How can a small protein grip a mostly helical surface where greasy side chains lie among charged and polar ones? That is the problem posed by this site on the methylated-DNA-[protein]-cysteine S-methyltransferase DNA binding domain-containing protein from Bacillota. Every structure and outcome here comes from computation, with no assay behind it.

Target sequence: MEAFTQRVIEIVGSIPEGRVMTYGQVARNAGSPRAARQVVRILHSMSKKYKLPWHRVVNAKGEISIQDDASYEMQILLLQTEGIEMAERGQLDLIRYQVKAQDRAPKT

Starting minibinder, 80 residues: NNLSKKTQKQLFLLIKKVLKMAKKKILRKIKKSGGKDKQALRDLKEVEALLKEISAAPVGDTDISRRAVKFLVKIFEANQ

Folding the sequences together gives this model.
């Protein structure tokens, strides 16, 4: 498994219940700040195998951007079961729910 | 958790919506297998029972909602 993929799996797997990260935030924390699209592909291909909380990752606007209707509704459902309130349908307040990156700088 | 009454009602209605979507997925699996997918047949019975219960329950009921979410998580994990 590629090192970037392993780091994405670890970062996403560590997102606390009731909190979210953005795709760009995951990519940056995994050491490749411009690889947000690769994070989307990794979550699509690896979430079942590694039982990743894929529902805790949203776009930079705090929006649920999954195209599949059933998966879109399931993501909203899972976030709401964790106590996340939607500001609008399919959108949450990142100021309120985003994991803060201040804890430490990326390790190299 | 201590979800607000508003959130409990929104979740209940969303769970009912997602149960209906799950039923459609299960029916498509049964049709594609020519009725031979025995797990999908069992899942159909369960989703229909959950839909009957949630339709009869007060909006916002947490017991049926919790049981329905468990089922939905199982269905979405199996079908990712």
């Amino acid at each position: 498994m590629e090192a970037f993929t392993q780091r994405v799996i670890e970062i996403v797997g560590s997102i606390p219940e009731g909190r979210v990260m953005t795709y760009g935030q995951v990519a940056r924390n995994a050491g490749s700040p411009r690889a947000a699209r690769q994070v989307v592909r990794i979550l699509h291909s690896m979430s079942k195998k590694y039982k990743l909380p894929w529902h805790r990752v949203v776009n930079a606007k705090g929006e649920i951007s999954i195209q599949d209707d059933a998966s879109y509704e399931m993501q909203i459902l899972l976030l709401q079961t964790e106590g996340i309130e939607m500001a609008e349908r399919g959108q949450l307040d990142l100021i309120r729910y985003q994991v803060k990156a201040q804890d430490r700088a990326p390790k190299t | 958790n201590n979800l607000s009454k508003k959130t409990q009602k929104q979740l209940f209605l969303l769970i009912k919506k997602v149960l209906k979507m799950a039923k459609k997925k299960i029916l498509r699996k049964i049709k594609k297998s020519g009725g031979k997918d025995k797990q999908a047949l069992r899942d159909l019975k369960e989703v229909e029972a959950l839909l009957k219960e949630i339709s009869a329950a007060p909006v916002g009921d947490t017991d049926i909602s919790r049981r329905a979410v468990k089922f939905l998580v199982k269905i979405f994990e199996a079908n990712q």

Each candidate is compared with the parent sequence, meaning the best design so far.

## Leucine at 76

Binder F76, on helix 3, rests against target A70, S71 and M74. Were the binder to carry F to L at position 76, how would it fare? Likely far worse than the parent sequence. Leucine only grazes target W54 and M74, which suggests that a greasy side chain alone cannot replace the broad ring.

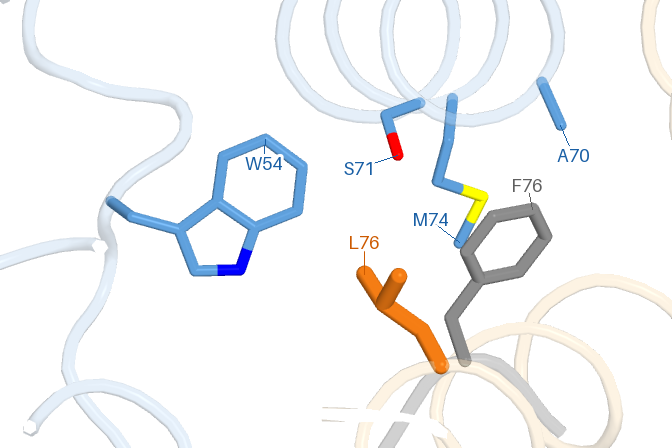
F to L at position 76 near target W54, A70, S71 and M74, with the old side chain gray, the new one orange and target residues blue. Each close-up shows one of several predicted models, with close polar atoms joined by dashes; the text follows the consensus of the predictions, so the two can differ.

## Positions 1, 15 and 73

Binder N1 has no steady partner, I15 touches target L77, and V73 brushes target M74 and L78. What should we expect from N to K at position 1, I to M at position 15 and V to Y at position 73? Binding is likely impaired. K1 stays free, M15 keeps target L77, and Y73 meets target L78 and hydrogen-bonds to the target's L52 backbone. Binder N79 also gains a hydrogen bond to target S71. These contacts do not explain the decline, and no single swap can be blamed.

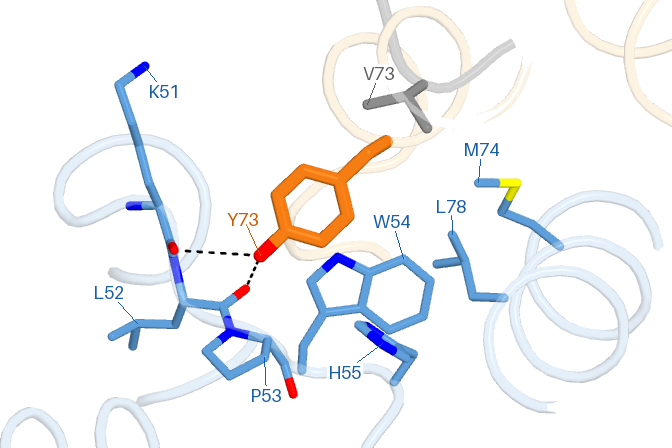
V to Y at position 73, near target L52, M74 and L78.

## Positions 14, 21 and 72

Binder L14 touches target I76 and L77, M21 spans target D69, A70 and E73, and L72 meets target M74. Would a candidate with L to F at position 14, M to Q at position 21 and L to R at position 72 bind less well? Yes, far less well, by prediction. No reliable bound arrangement emerges. Enlarging one nonpolar contact while making two others polar may be too disruptive, but the effects cannot be separated.

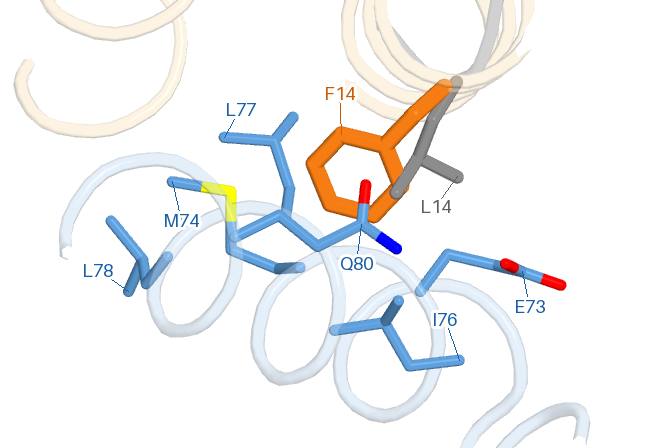
L to F at position 14, laid onto the earlier design's pose, near target E73, I76 and L77.

## Positions 14, 76 and 80

Binder L14 lies against target I76 and L77, F76 covers target A70, S71 and M74, and Q80 has no lasting contact. How would L to K at position 14, F to W at position 76 and Q to M at position 80 fare? Likely on par with the parent sequence, which stays. K14 keeps its neighbours and adds a salt bridge to target E73, W76 covers the same patch, and M80 remains free. Lysine's carbon chain and tryptophan's ring plausibly stand in for their predecessors, though gains and losses could cancel.

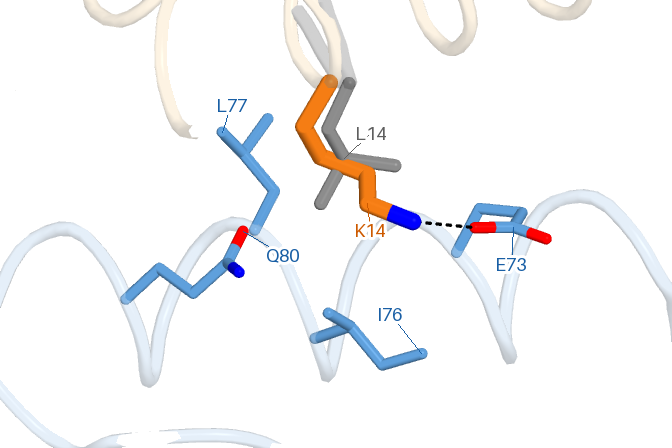
L to K at position 14, with target E73, I76, L77 and Q80.

## Valine at 76

What is the expected outcome of F to V at position 76, replacing the ring over target A70, S71 and M74? Binding is likely impaired. Valine reaches only target M74, so lost coverage is the probable cause. Size cannot be everything, since the larger leucine suffers more.

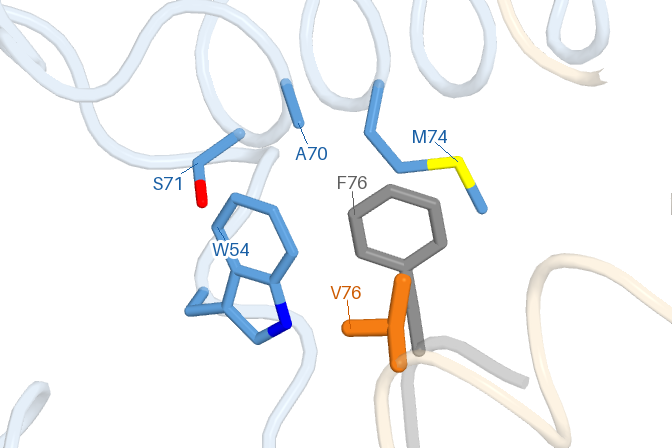
F to V at position 76, with target W54, A70, S71 and M74.

## Glutamate at 17

Binder K17, on helix 1, forms a salt bridge with target E73 but also sits near the positive target R89. Would K to E at position 17 weaken binding? Yes, the predicted loss is large. Glutamate holds no steady contact, presumably because attraction to target E73 has become repulsion.

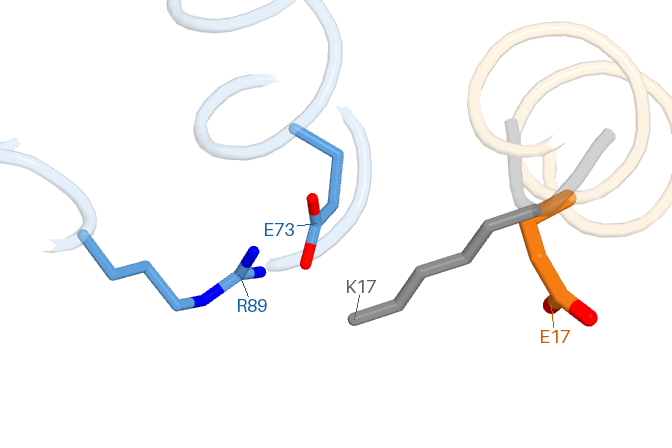
K to E at position 17, with target E73 and R89.

## Tryptophan at 15

Binder I15, also on helix 1, leans on target L77. How would the binder fare with I to W at position 15? Likely far worse. Tryptophan touches both target L77 and T81, but its bulk may keep the helix from seating properly.

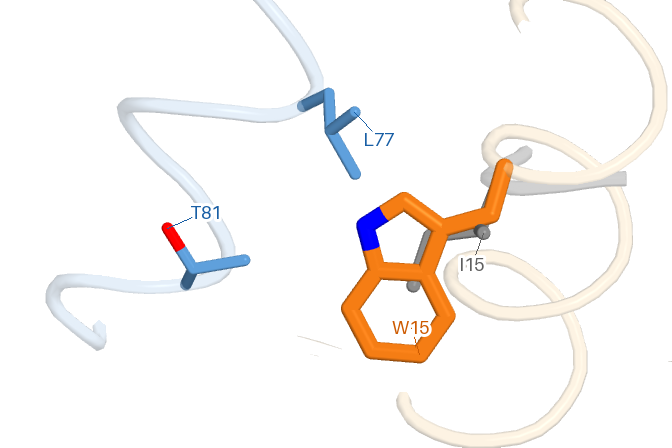
I to W at position 15, with target L77 and T81.

## Leucine at 77

Binder E77, in the tail after helix 3, just brushes target K48. What should we expect of E to L at position 77? Likely comparable binding, and the swap is not kept. Leucine skims target K48 and W54, probably burying too little surface to matter.

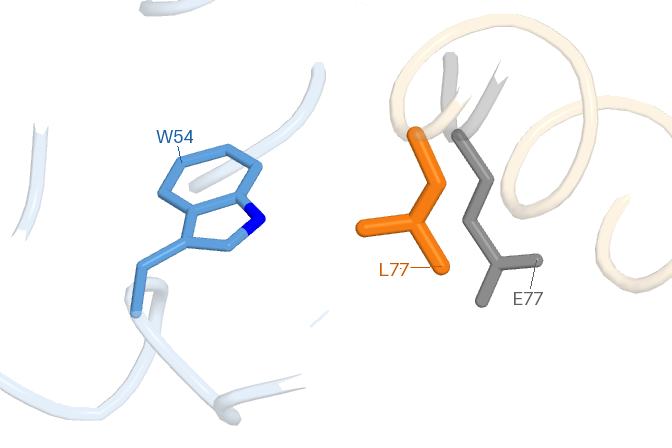
E to L at position 77, with target W54.

## Methionine at 3

Binder L3, in the opening loop, grazes target Q80 and G83. Would a candidate with L to M at position 3 bind less well? No, it is predicted to bind about as well, and the parent sequence stands. Methionine faintly touches target Q80, apparently trading one marginal contact for another.

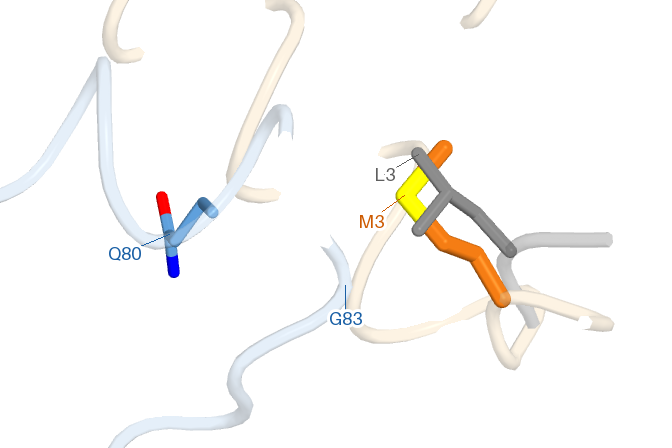
L to M at position 3, with target Q80 and G83.

## Isoleucine at 11

Binder L11, on helix 1, sits against target L77 and T81. Were the binder to carry L to I at position 11, how would it fare? Likely better, and this candidate becomes the parent sequence. Isoleucine lies against target Q80 and T81. The two side chains are equal in size, so branching nearer the backbone may give the better fit.

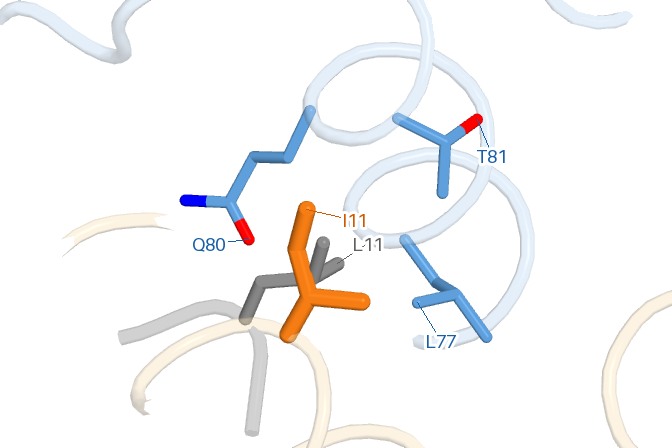
L to I at position 11, with target L77, Q80 and T81.

## Valine at 76, alongside I11

Binder F76 still covers target A70, S71 and M74. What is the expected outcome of F to V at position 76 now? Binding is again likely impaired. Valine retains only target M74, which binder V18 loses. Binder L14 gains target E73, and binder K25 gains target A70 and a salt bridge to target D68, but these seemingly cannot make up for the ring.

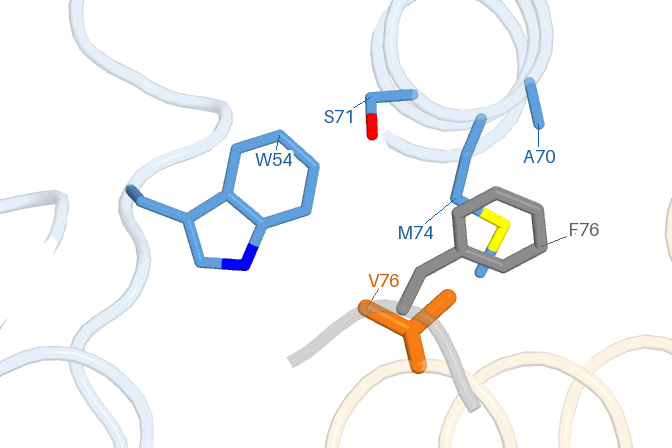
F to V at position 76, near target W54, A70, S71 and M74.

## Tyrosine at 15

Return to binder I15, against target L77. Would I to Y at position 15 weaken binding? Yes, greatly, according to the prediction. Tyrosine reaches target L77 and T81, while binder V18 loses target L77 and binder F76 loses target S71. A large ring here seems to prop the surfaces apart.

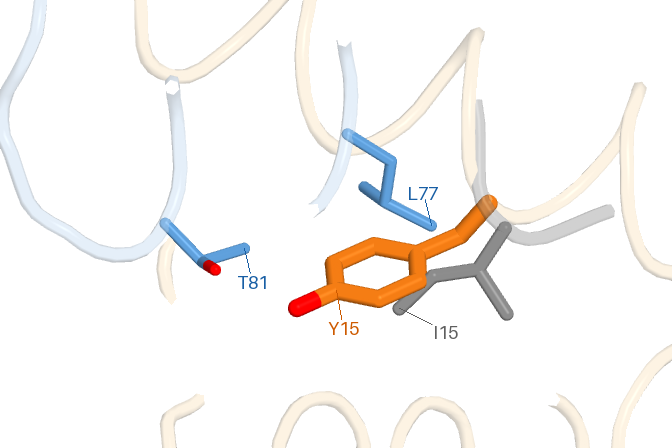
I to Y at position 15, with target L77 and T81.

## Alanine at 15

At that same contact with target L77, how would I to A at position 15 fare? Likely better, and the swap joins I11 in the parent sequence. Alanine still touches target L77, binder V69 now does too, and binder L14 gains target E73. A small side chain probably lets its neighbours settle closer, which also fits the losses with both rings.

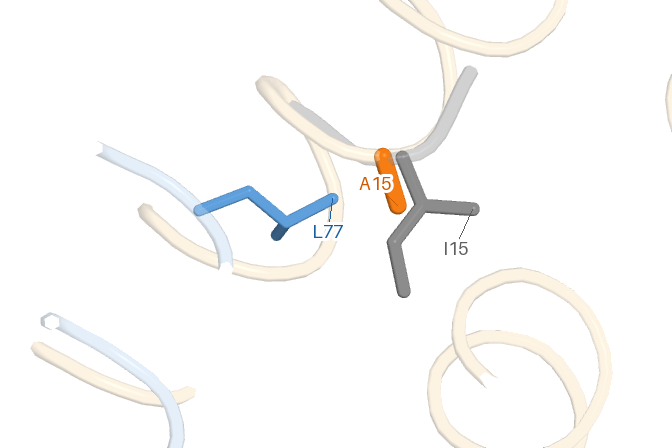
I to A at position 15, with target L77.

## Threonine at 77

Binder E77 still makes only glancing contact with target K48. What should we expect from E to T at position 77? Likely comparable binding, so the parent sequence is unchanged. Threonine touches target K48 just as lightly, suggesting that the negative charge contributes little.

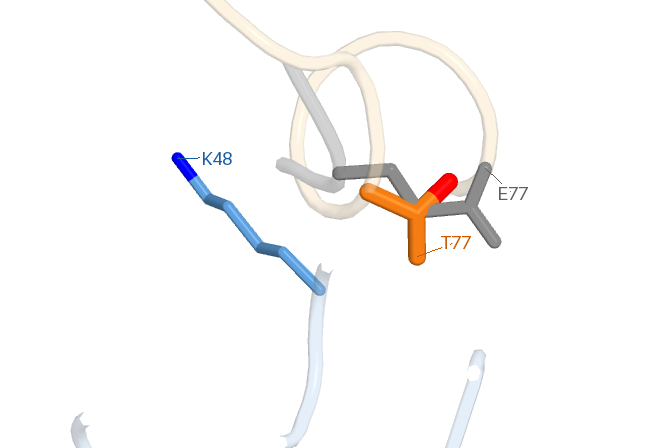
E to T at position 77, with target K48.

## Positions 77, 78 and 79

In the binder's tail, E77 brushes target K48, the A78 backbone hydrogen-bonds to that lysine, and N79 has no steady partner. Would E to T at position 77, A to P at position 78 and N to G at position 79 together weaken binding? No, predicted binding improves, and all three are carried forward.

T77 now rests on target S47 and K48. P78 nestles against target H44, S47 and W54, and backbone-to-backbone hydrogen bonds join P78 to target K48 and G79 to target H44. Proline may stiffen the tail while glycine lets it turn. Threonine alone makes little difference, so the gain appears to need one or both of the other swaps.

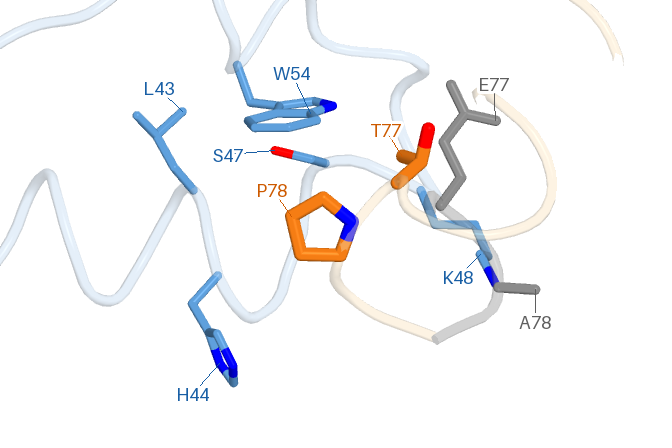
A to P at position 78 and E to T at position 77, with the old binder laid onto the new pose, near target H44, S47, K48 and W54.

## Phenylalanine at 3

Binder L3 now lies against target T81. How would the binder fare with L to F at position 3? Likely on par, so leucine stays. The ring touches target T81 and G83, but this loop may be too peripheral for that to count.

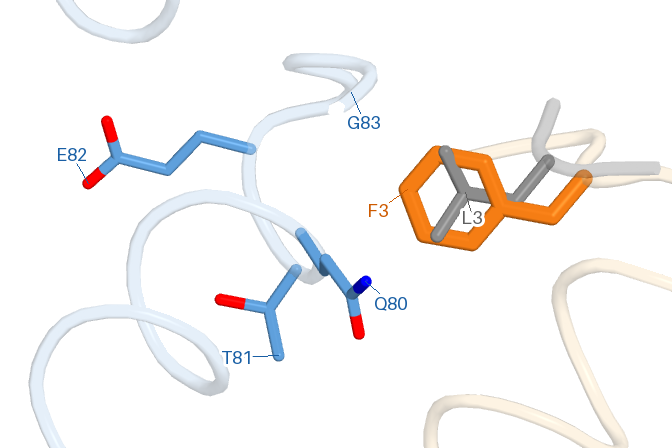
L to F at position 3, with target Q80, T81, E82 and G83.

## What does this target want?

The best design overall carries I11, A15, T77, P78 and G79. Its modelled interface is confident, and it is predicted to bind far better than the start.

Its sequence: NNLSKKTQKQIFLLAKKVLKMAKKKILRKIKKSGGKDKQALRDLKEVEALLKEISAAPVGDTDISRRAVKFLVKIFTPGQ

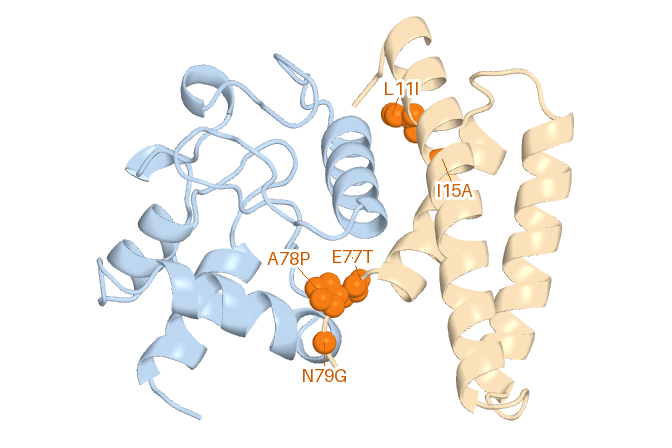
The whole final complex, with the target pale blue, the binder pale orange and the side chains that differ from the start as orange spheres.

The predictions favor a largely nonpolar face against the target helix bearing M74 and L77. On binder helix 1, that means isoleucine at 11, a small alanine at 15 and a positive lysine at 17 to pair with target E73. Binder L14, V18, M21, V69, L72 and V73 complete the face, though none is tested alone. On helix 3, position 76 calls for an aromatic ring over target A70 and M74: phenylalanine, or possibly tryptophan. In the tail, threonine, proline and glycine at 77 to 79 are favored as a set, extending the interface across target H44, S47, K48 and W54.

The predictions disfavor large rings at binder position 15, a negative charge at 17, and leucine or valine at 76, while the lone swaps at 3 and 77 change little. Extra contacts seem to help only when the rest of the binder can still sit close.